# Mutations in a minibinder against D,D-heptose 1,7-bisphosphate phosphatase

The target is D,D-heptose 1,7-bisphosphate phosphatase from a Flavobacteriales bacterium.

Target sequence: MNKAVFLDRDGVINVERGEYTYLISDFQWVDNIKANLKKLSNKGYSLIVITNQGGIAKGIYSLQQVEELHQFIRSELRKSGVEIARIYISPHHEDHGKSLDRKPGSLMFERAIYHFNLDPTQCVMIGDSDRDIVPSKKVGIGQNFLINANESIDNIVEGL

Starting binder sequence: NIVKILSQEISVEEAEKMLRPLLKAKREGVASEKLPEIIEIFDKLVDVLYKKKYNDDFSFDDLQ

Modelled complex:
Amino acid sequence: MNKAVFLDRDGVINVERGEYTYLISDFQWVDNIKANLKKLSNKGYSLIVITNQGGIAKGIYSLQQVEELHQFIRSELRKSGVEIARIYISPHHEDHGKSLDRKPGSLMFERAIYHFNLDPTQCVMIGDSDRDIVPSKKVGIGQNFLINANESIDNIVEGL
Amino acid sequence: NIVKILSQEISVEEAEKMLRPLLKAKREGVASEKLPEIIEIFDKLVDVLYKKKYNDDFSFDDLQ
Repeated sequence: MNKAVFLDRDGVINVERGEYTYLISDFQWVDNIKANLKKLSNKGYSLIVITNQGGIAKGIYSLQQVEELHQFIRSELRKSGVEIARIYISPHHEDHGKSLDRKPGSLMFERAIYHFNLDPTQCVMIGDSDRDIVPSKKVGIGQNFLINANESIDNIVEGL
Repeated sequence: NIVKILSQEISVEEAEKMLRPLLKAKREGVASEKLPEIIEIFDKLVDVLYKKKYNDDFSFDDLQ
């Protein structure tokens, strides 16, 4: 069985701006996040991103735009020796129907746990909202960290 | 290609409703040689159907 760190994107990987982030030009890295992701990888964690992107269902931006941003993110992290195993996107928004994947729904976590053969009790979730933590606990993820948006995860990584 | 055929017949919401109980069965240790194959079909189908539903590149102009 493998272990992973699950991370929210906005407010954890990239700076939460108070506006949708779907363009490379609007993207800013959270302080020290690349170094912290590298430390987690060196500790034997797979890195998995779980993100709600409800602007897609609202028609504000497209799934393709988000995927292009995510290819940029992956490319830049690879330059630092960091591999993201997968980014899970929920394009849904509650104003546009129910979904099983949009956090606090747990389907994205359930898919990842199966796909990567994870032991959830050895996994970690880092998010900036109860929306991240509720589904993570529901699927049995063993350590759950609620941070303030844009807060560095230095202390969390040091304790793992 | 079973994923392509199914993507023309069911919605992403229907695919998710099928996928979740399959994942639960696998997690609970249901012994079926077919279960991993079926999960992989529906898992890939969810990804394909999100692109179909939400990708800007889809165009009906090719039908004119």

All structures are computed, and every effect comes from comparing predicted interfaces rather than from measurement.

## Binder helices 2 and 3 around target Arg111

Step 1. Introducing L19I+E40V+K51Y into the starting binder, which serves as the template (the best design so far), greatly decreases its predicted affinity. Binder residue 19 shifts from target Arg111 to Leu107, and Val40 loses the faint contact Glu40 has with target Tyr114. Tyr51 keeps the lysine's contact with target Leu63 and adds a hydrogen bond to Glu67, while binder Arg27 loses its salt bridge to target Glu110. The new bond evidently does not offset the combined cost.

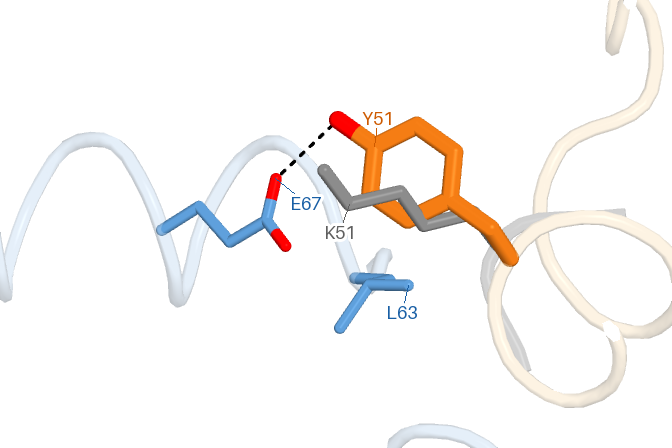
K51Y beside target Leu63 and Glu67, with the old side chain in gray, the new one in orange and target residues in blue. Here and below, any dashes link polar atoms that lie close in one sampled model; the text counts only contacts that most of the models share.

Step 2. Adding L19I alone to the template should make binding weaker. Binder Leu19 rests against target Arg111, whereas Ile19 turns to Leu107, and the salt bridge from binder Arg27 again disappears. Isoleucine branches nearer the backbone and may cover the arginine's hydrocarbon stem less well. The drop is smaller than in step 1, so the other mutations there probably add a cost.

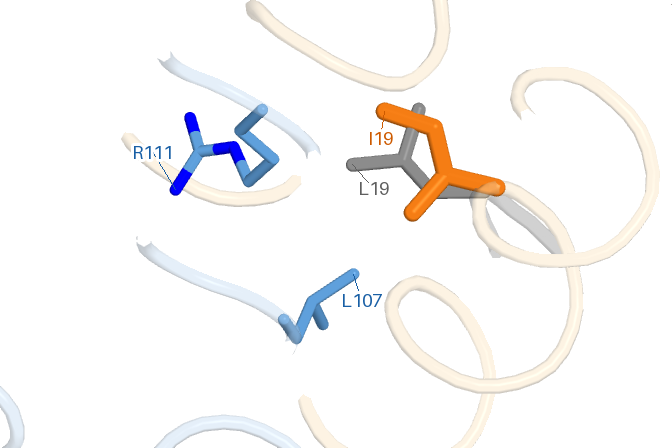
L19I with target Leu107 and Arg111.

Step 3. In the computational screen, L23H+P36T+D43N is predicted to leave binding about unchanged, and the template stays. Binder His23 lies against target Glu110, Arg111 and Tyr114 as the leucine does, while Thr36 makes no lasting contact. Asn43 keeps the backbone hydrogen bond with Arg111 and replaces the salt bridge with another hydrogen bond. Binder Arg27 moves from Glu110 to Tyr114, Ile39 leaves Tyr114, and Glu40 bonds to target His115. These gains and losses appear to balance.

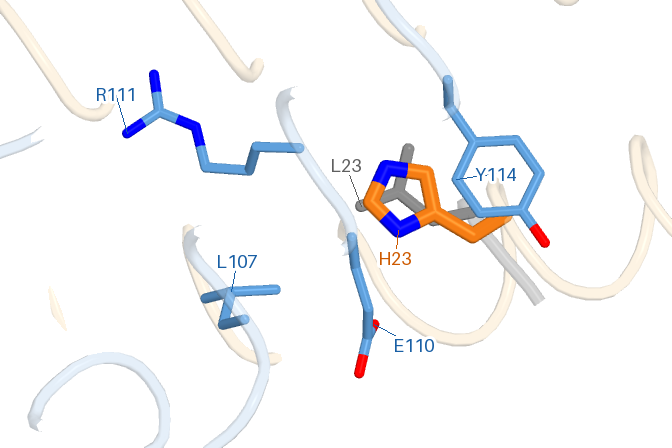
L23H with target Leu107, Glu110, Arg111 and Tyr114.

Step 4. R20P+K26R+D43A sharply lowers predicted affinity. The variant cannot be placed reliably on the target, so only the original contacts can guide interpretation. Binder Arg20 lies across target Leu100 and Leu107, hydrogen-bonds to Ser106 and pairs with Glu110; Lys26 touches Tyr114, and Asp43 pairs with Arg111. The mutations remove both salt bridges and put a proline inside helix 2, where it could distort the backbone.

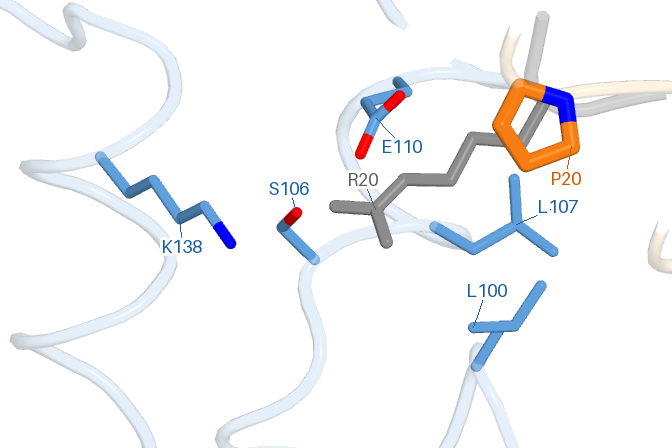
R20P laid onto the template's pose, near target Leu100, Ser106, Leu107 and Glu110.

Step 5. Introducing E16D decreases the binder's predicted affinity. Both acids touch target Leu107 and sit near the like charge of Asp101, so the contacts do not explain the difference. Aspartate's shorter reach and lower helix propensity are possible causes.

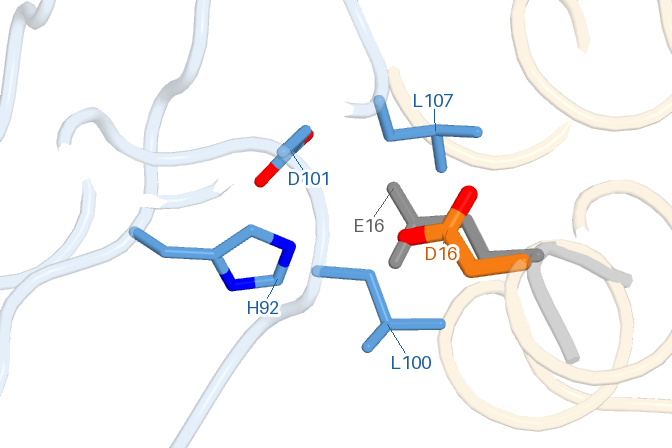
E16D with target His92, Leu100, Asp101 and Leu107.

Step 6. Adding L19F+R27G+D57L should make binding much weaker, and no dependable binding geometry emerges. In the template, binder Leu19 meets target Arg111, Arg27 pairs with Glu110, and the loop residue Asp57 grazes Gln64. A bulky ring might crowd Arg111 and glycine might loosen helix 2, but their effects cannot be separated.

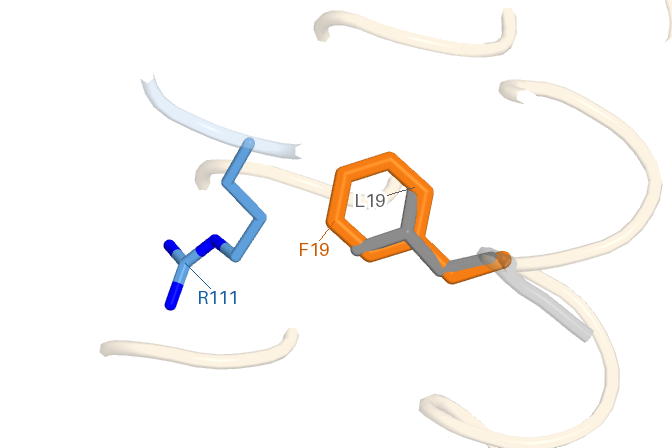
L19F beside target Arg111.

Step 7. V46A is predicted to weaken binding greatly. Binder Val46, on helix 3, sits snugly against target Arg111, which alanine hardly reaches. Such a large cost for trimming one small side chain suggests that Arg111 needs nonpolar packing as well as acidic partners.

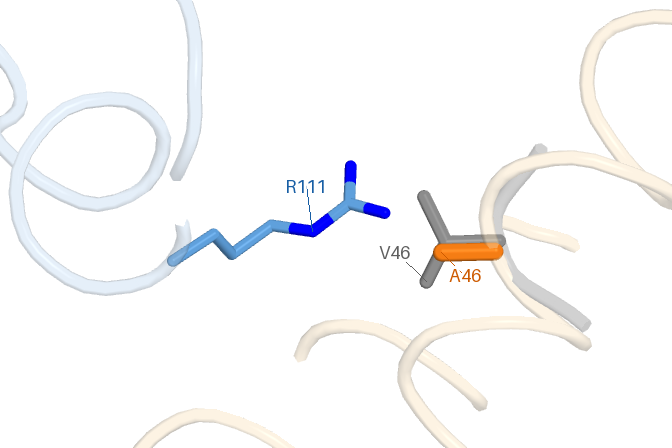
V46A beside target Arg111.

## The Glu110–Tyr114 face and its flanks

Step 8. E16K+L23R+I39M lowers modelled affinity by a wide margin and leaves the binder's placement uncertain. In the template, binder Glu16 touches target Leu107, Leu23 spans Glu110, Arg111 and Tyr114, and Ile39 leans on Tyr114. Lysine might seem suited to the nearby target Asp101, but Arg23 would bring a positive charge beside Arg111, which could outweigh any benefit.

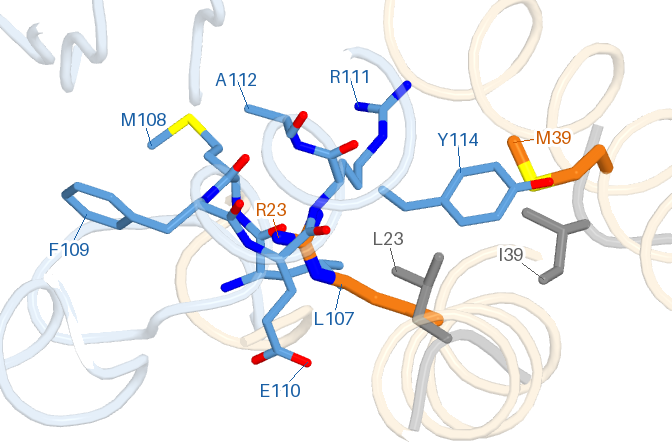
L23R and I39M laid onto the template's pose, along the target stretch from Leu107 to Tyr114.

Step 9. Introducing R27I+I39V+D57A greatly decreases predicted affinity. Binder Ile27 has no stable partner in place of the salt bridge to target Glu110. Val39 still meets target Tyr114, and Ala57 brushes Gln64 as the aspartate does. The bridge is the clearest loss, but step 3 gives it up without a net penalty, so the smaller side chain at 39 or the loop mutation may also matter.

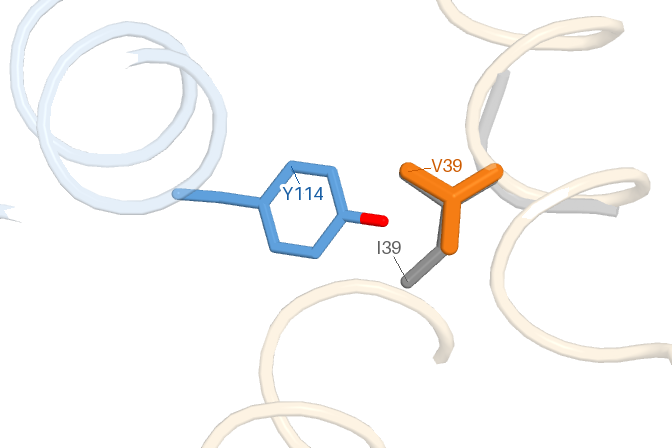
I39V beside target Tyr114.

Step 10. Adding L19A+L23E+V46K should make binding far weaker, and the variant has no convincing position on the target. All three original side chains pack around target Arg111. Alanine shrinks that nonpolar cover, Lys46 would put a like charge beside it, and Glu23 could be repelled by target Glu110.

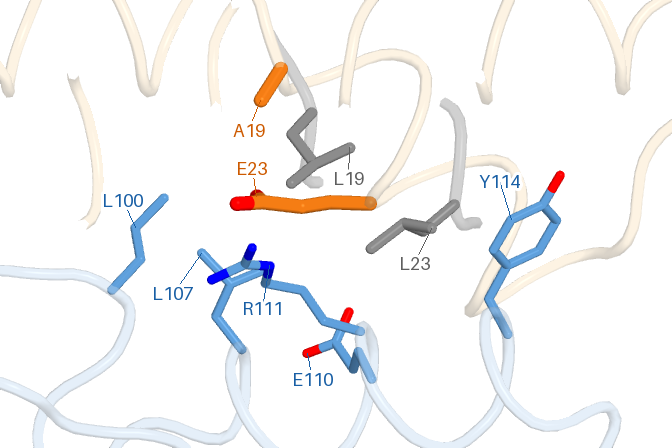
L23E and L19A laid onto the template's pose, near target Leu107, Glu110, Arg111 and Tyr114.

Step 11. In the screen, L23V+D43S+D56P is predicted to weaken binding greatly. Binder Val23 keeps target Glu110 but loses Arg111 and Tyr114, and Ser43 retains only the backbone hydrogen bond with Arg111. Residue 56 has no persistent contact before or after. Binder Arg27 leaves Glu110 for the backbone of target Val139, and Asn55 reaches target Leu63 and Gln64. Compared with the histidine and asparagine of step 3, valine and serine may be too short to engage Arg111 fully.

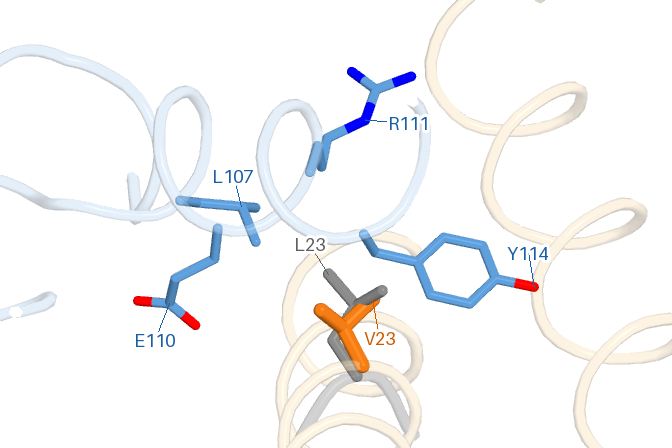
L23V with target Leu107, Glu110, Arg111 and Tyr114.

Step 12. D43R sharply lowers predicted affinity. Binder Asp43 holds target Arg111 through a salt bridge and a backbone hydrogen bond; Arg43 makes neither and approaches the like charge of target Arg86. Binder Val46 also loses Arg111, and new contacts from Glu16 to target Ser99 and Leu100 do not compensate. The reversed charge probably pushes helix 3 away from this basic patch.

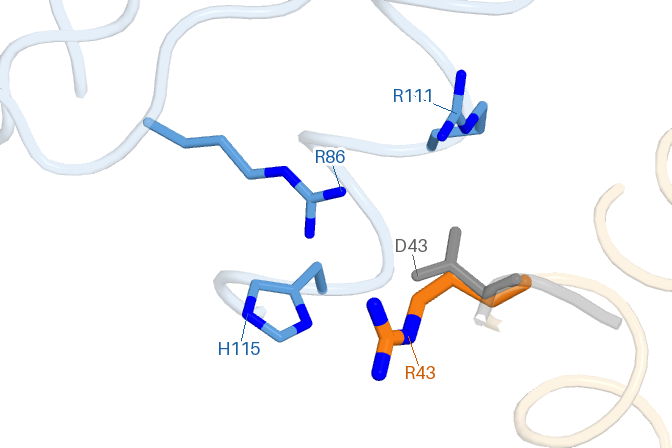
D43R with target Arg86, Arg111 and His115.

## The Pro91–Asp101 loop and its surroundings

Step 13. Introducing Y50D increases predicted affinity, and this variant becomes the template. Binder Tyr50 packs against target Pro91 and His92 and hydrogen-bonds to His92 and Asp101. Asp50 keeps the Pro91 contact and the His92 bond, although it places a like charge near Asp101 and binder Arg27 loses its salt bridge. Meanwhile, binder Val12 reaches His92, and Glu16 settles against target Leu100 and bonds to its backbone. Removing the large ring may let helix 2 sit closer to this loop.

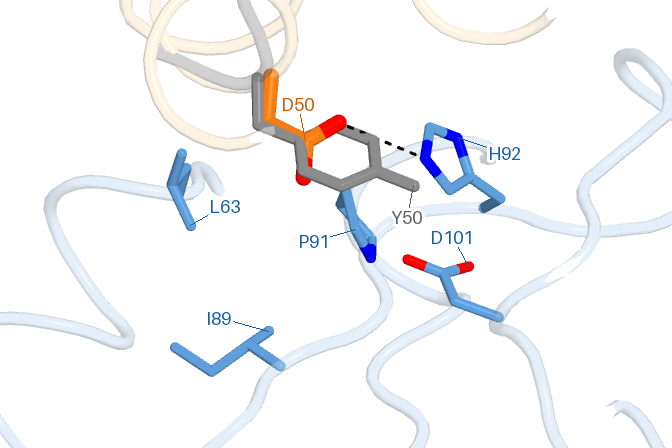
Y50D with target Leu63, Ile89, Pro91, His92 and Asp101.

Step 14. Adding R20Q to the new template should make binding much weaker, with no trustworthy pose remaining. Binder Arg20 touches target Leu100, bonds to Ser106 and pairs with Glu110, despite the like charge of Lys138 nearby. Glutamine is shorter and neutral. With Arg27 no longer paired to Glu110, this template may depend heavily on Arg20 for that attraction.

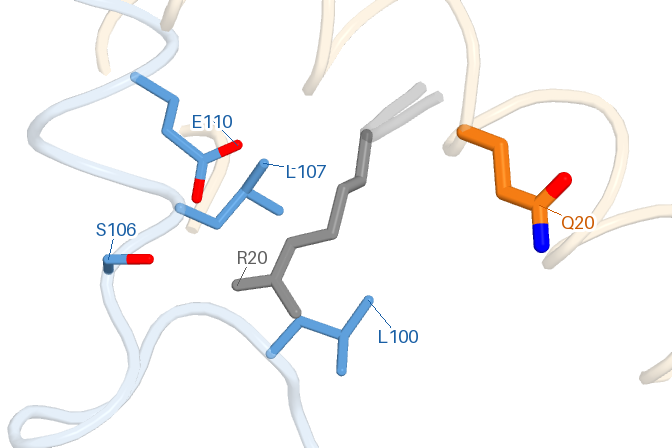
R20Q laid onto the template's pose, near target Leu100, Ser106, Leu107 and Glu110.

Step 15. E13L+K26H+P36I is predicted to strengthen binding, and all three mutations join Y50D in the template. Binder Glu13 only skims target Lys98, whereas Leu13 packs along Lys98, Ser99 and Leu100. His26 keeps the lysine's contact with target Tyr114, Ile36 remains as peripheral as the proline, and binder Asp43 gains packing and a hydrogen bond with target His115. Nonpolar cover of the loop is a plausible source of the gain, as is replacing a proline in helix 3, but no variant isolates either.

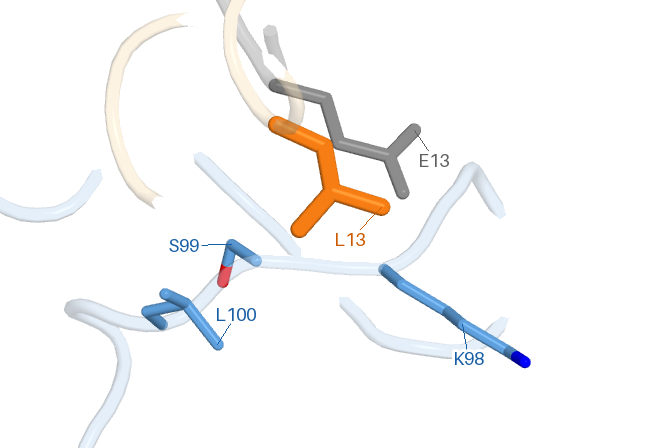
E13L with target Lys98, Ser99 and Leu100.

Step 16. D50G+Y54L+N55H greatly lowers predicted affinity. Binder Gly50 gives up target Pro91 and His92. Leu54 retains the tyrosine's contacts with target Ile56, Leu63 and Pro91 but loses Ala57, and His55 drops the asparagine's light contacts with target Leu63, Gln64 and Glu67. Binder Leu13 also slips off target Leu100. Thinner packing and a flexible glycine in helix 3 probably loosen this end of the interface.

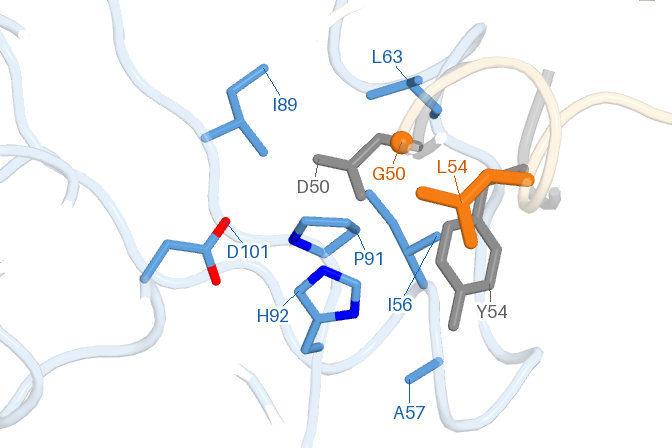
Y54L and D50G with target Ile56, Ala57, Leu63, Pro91 and His92.

Step 17. Introducing E16Q+R20Q+I38M leaves predicted affinity about unchanged, so the template is retained. Binder Gln16 loses target Ser99 but keeps Leu100 and Leu107, and hydrogen-bonds to Asp101 where the glutamate faces a like charge. Gln20 lies against Leu100, Leu107 and Glu110, bonding to the last, while residue 38 remains without a target partner. Binder Arg27 regains its salt bridge to Glu110, Leu19 reaches Leu107, and Asp43 loses His115. The restored bridge and relieved repulsion may explain why R20Q is tolerated here, unlike in step 14, although the template also differs.

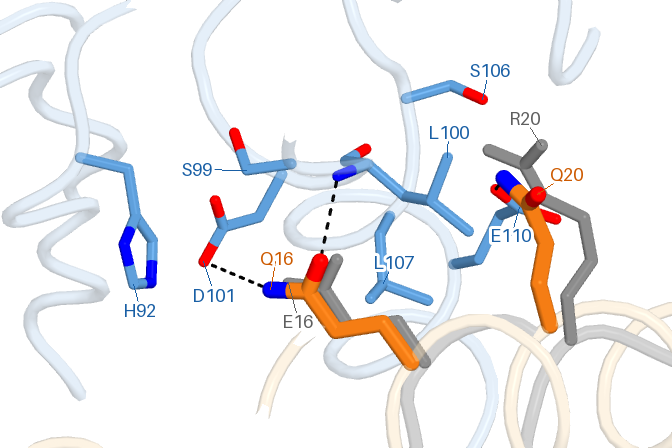
E16Q and R20Q with target Ser99, Leu100, Asp101, Ser106, Leu107 and Glu110.

## The interface as a whole

The best design is that of step 15, carrying E13L+K26H+P36I+Y50D. It is predicted to bind far better than the starting binder, with a confidently modelled interface.

Final binder sequence: NIVKILSQEISVLEAEKMLRPLLKAHREGVASEKLIEIIEIFDKLVDVLDKKKYNDDFSFDDLQ

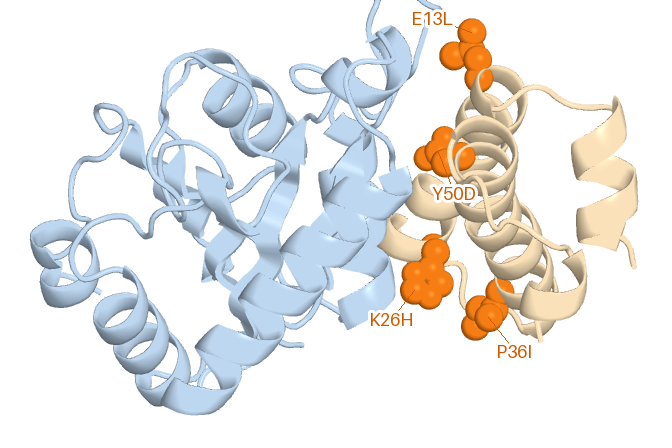
The final complex, with the target in pale blue, the binder in pale orange and side chains that differ from the start as orange spheres.

The predictions favor surrounding target Arg111 with both nonpolar and acidic side chains. Binder Leu19 and Val46 supply packing, and even modest changes to either are costly. Asp43 and Asp47 supply the charge, with Asp47 also pairing with target Arg86. Position 23 appears to need enough bulk to span target Glu110, Arg111 and Tyr114, as leucine or histidine does, while binder His26, Ile39 and Glu40 further cover Tyr114.

Along the target loop, the models favor a small polar residue such as aspartate at binder position 50, bonded to His92, with Val12 and Glu16 close against the loop. Leucine at 13 and tyrosine at 54 provide broad packing, though each is varied only alongside other mutations. Target Glu110 appears to want a positive partner, usually binder Arg20; glutamine there is tolerated only in a combination where Arg27 takes over the salt bridge.

The predictions argue against a positive charge at binder position 43 and against shortening the side chains at 16 or 46. Less directly, they disfavor charged residues at 23 or 46, and glycine or proline within the stretches of helix that contact the target.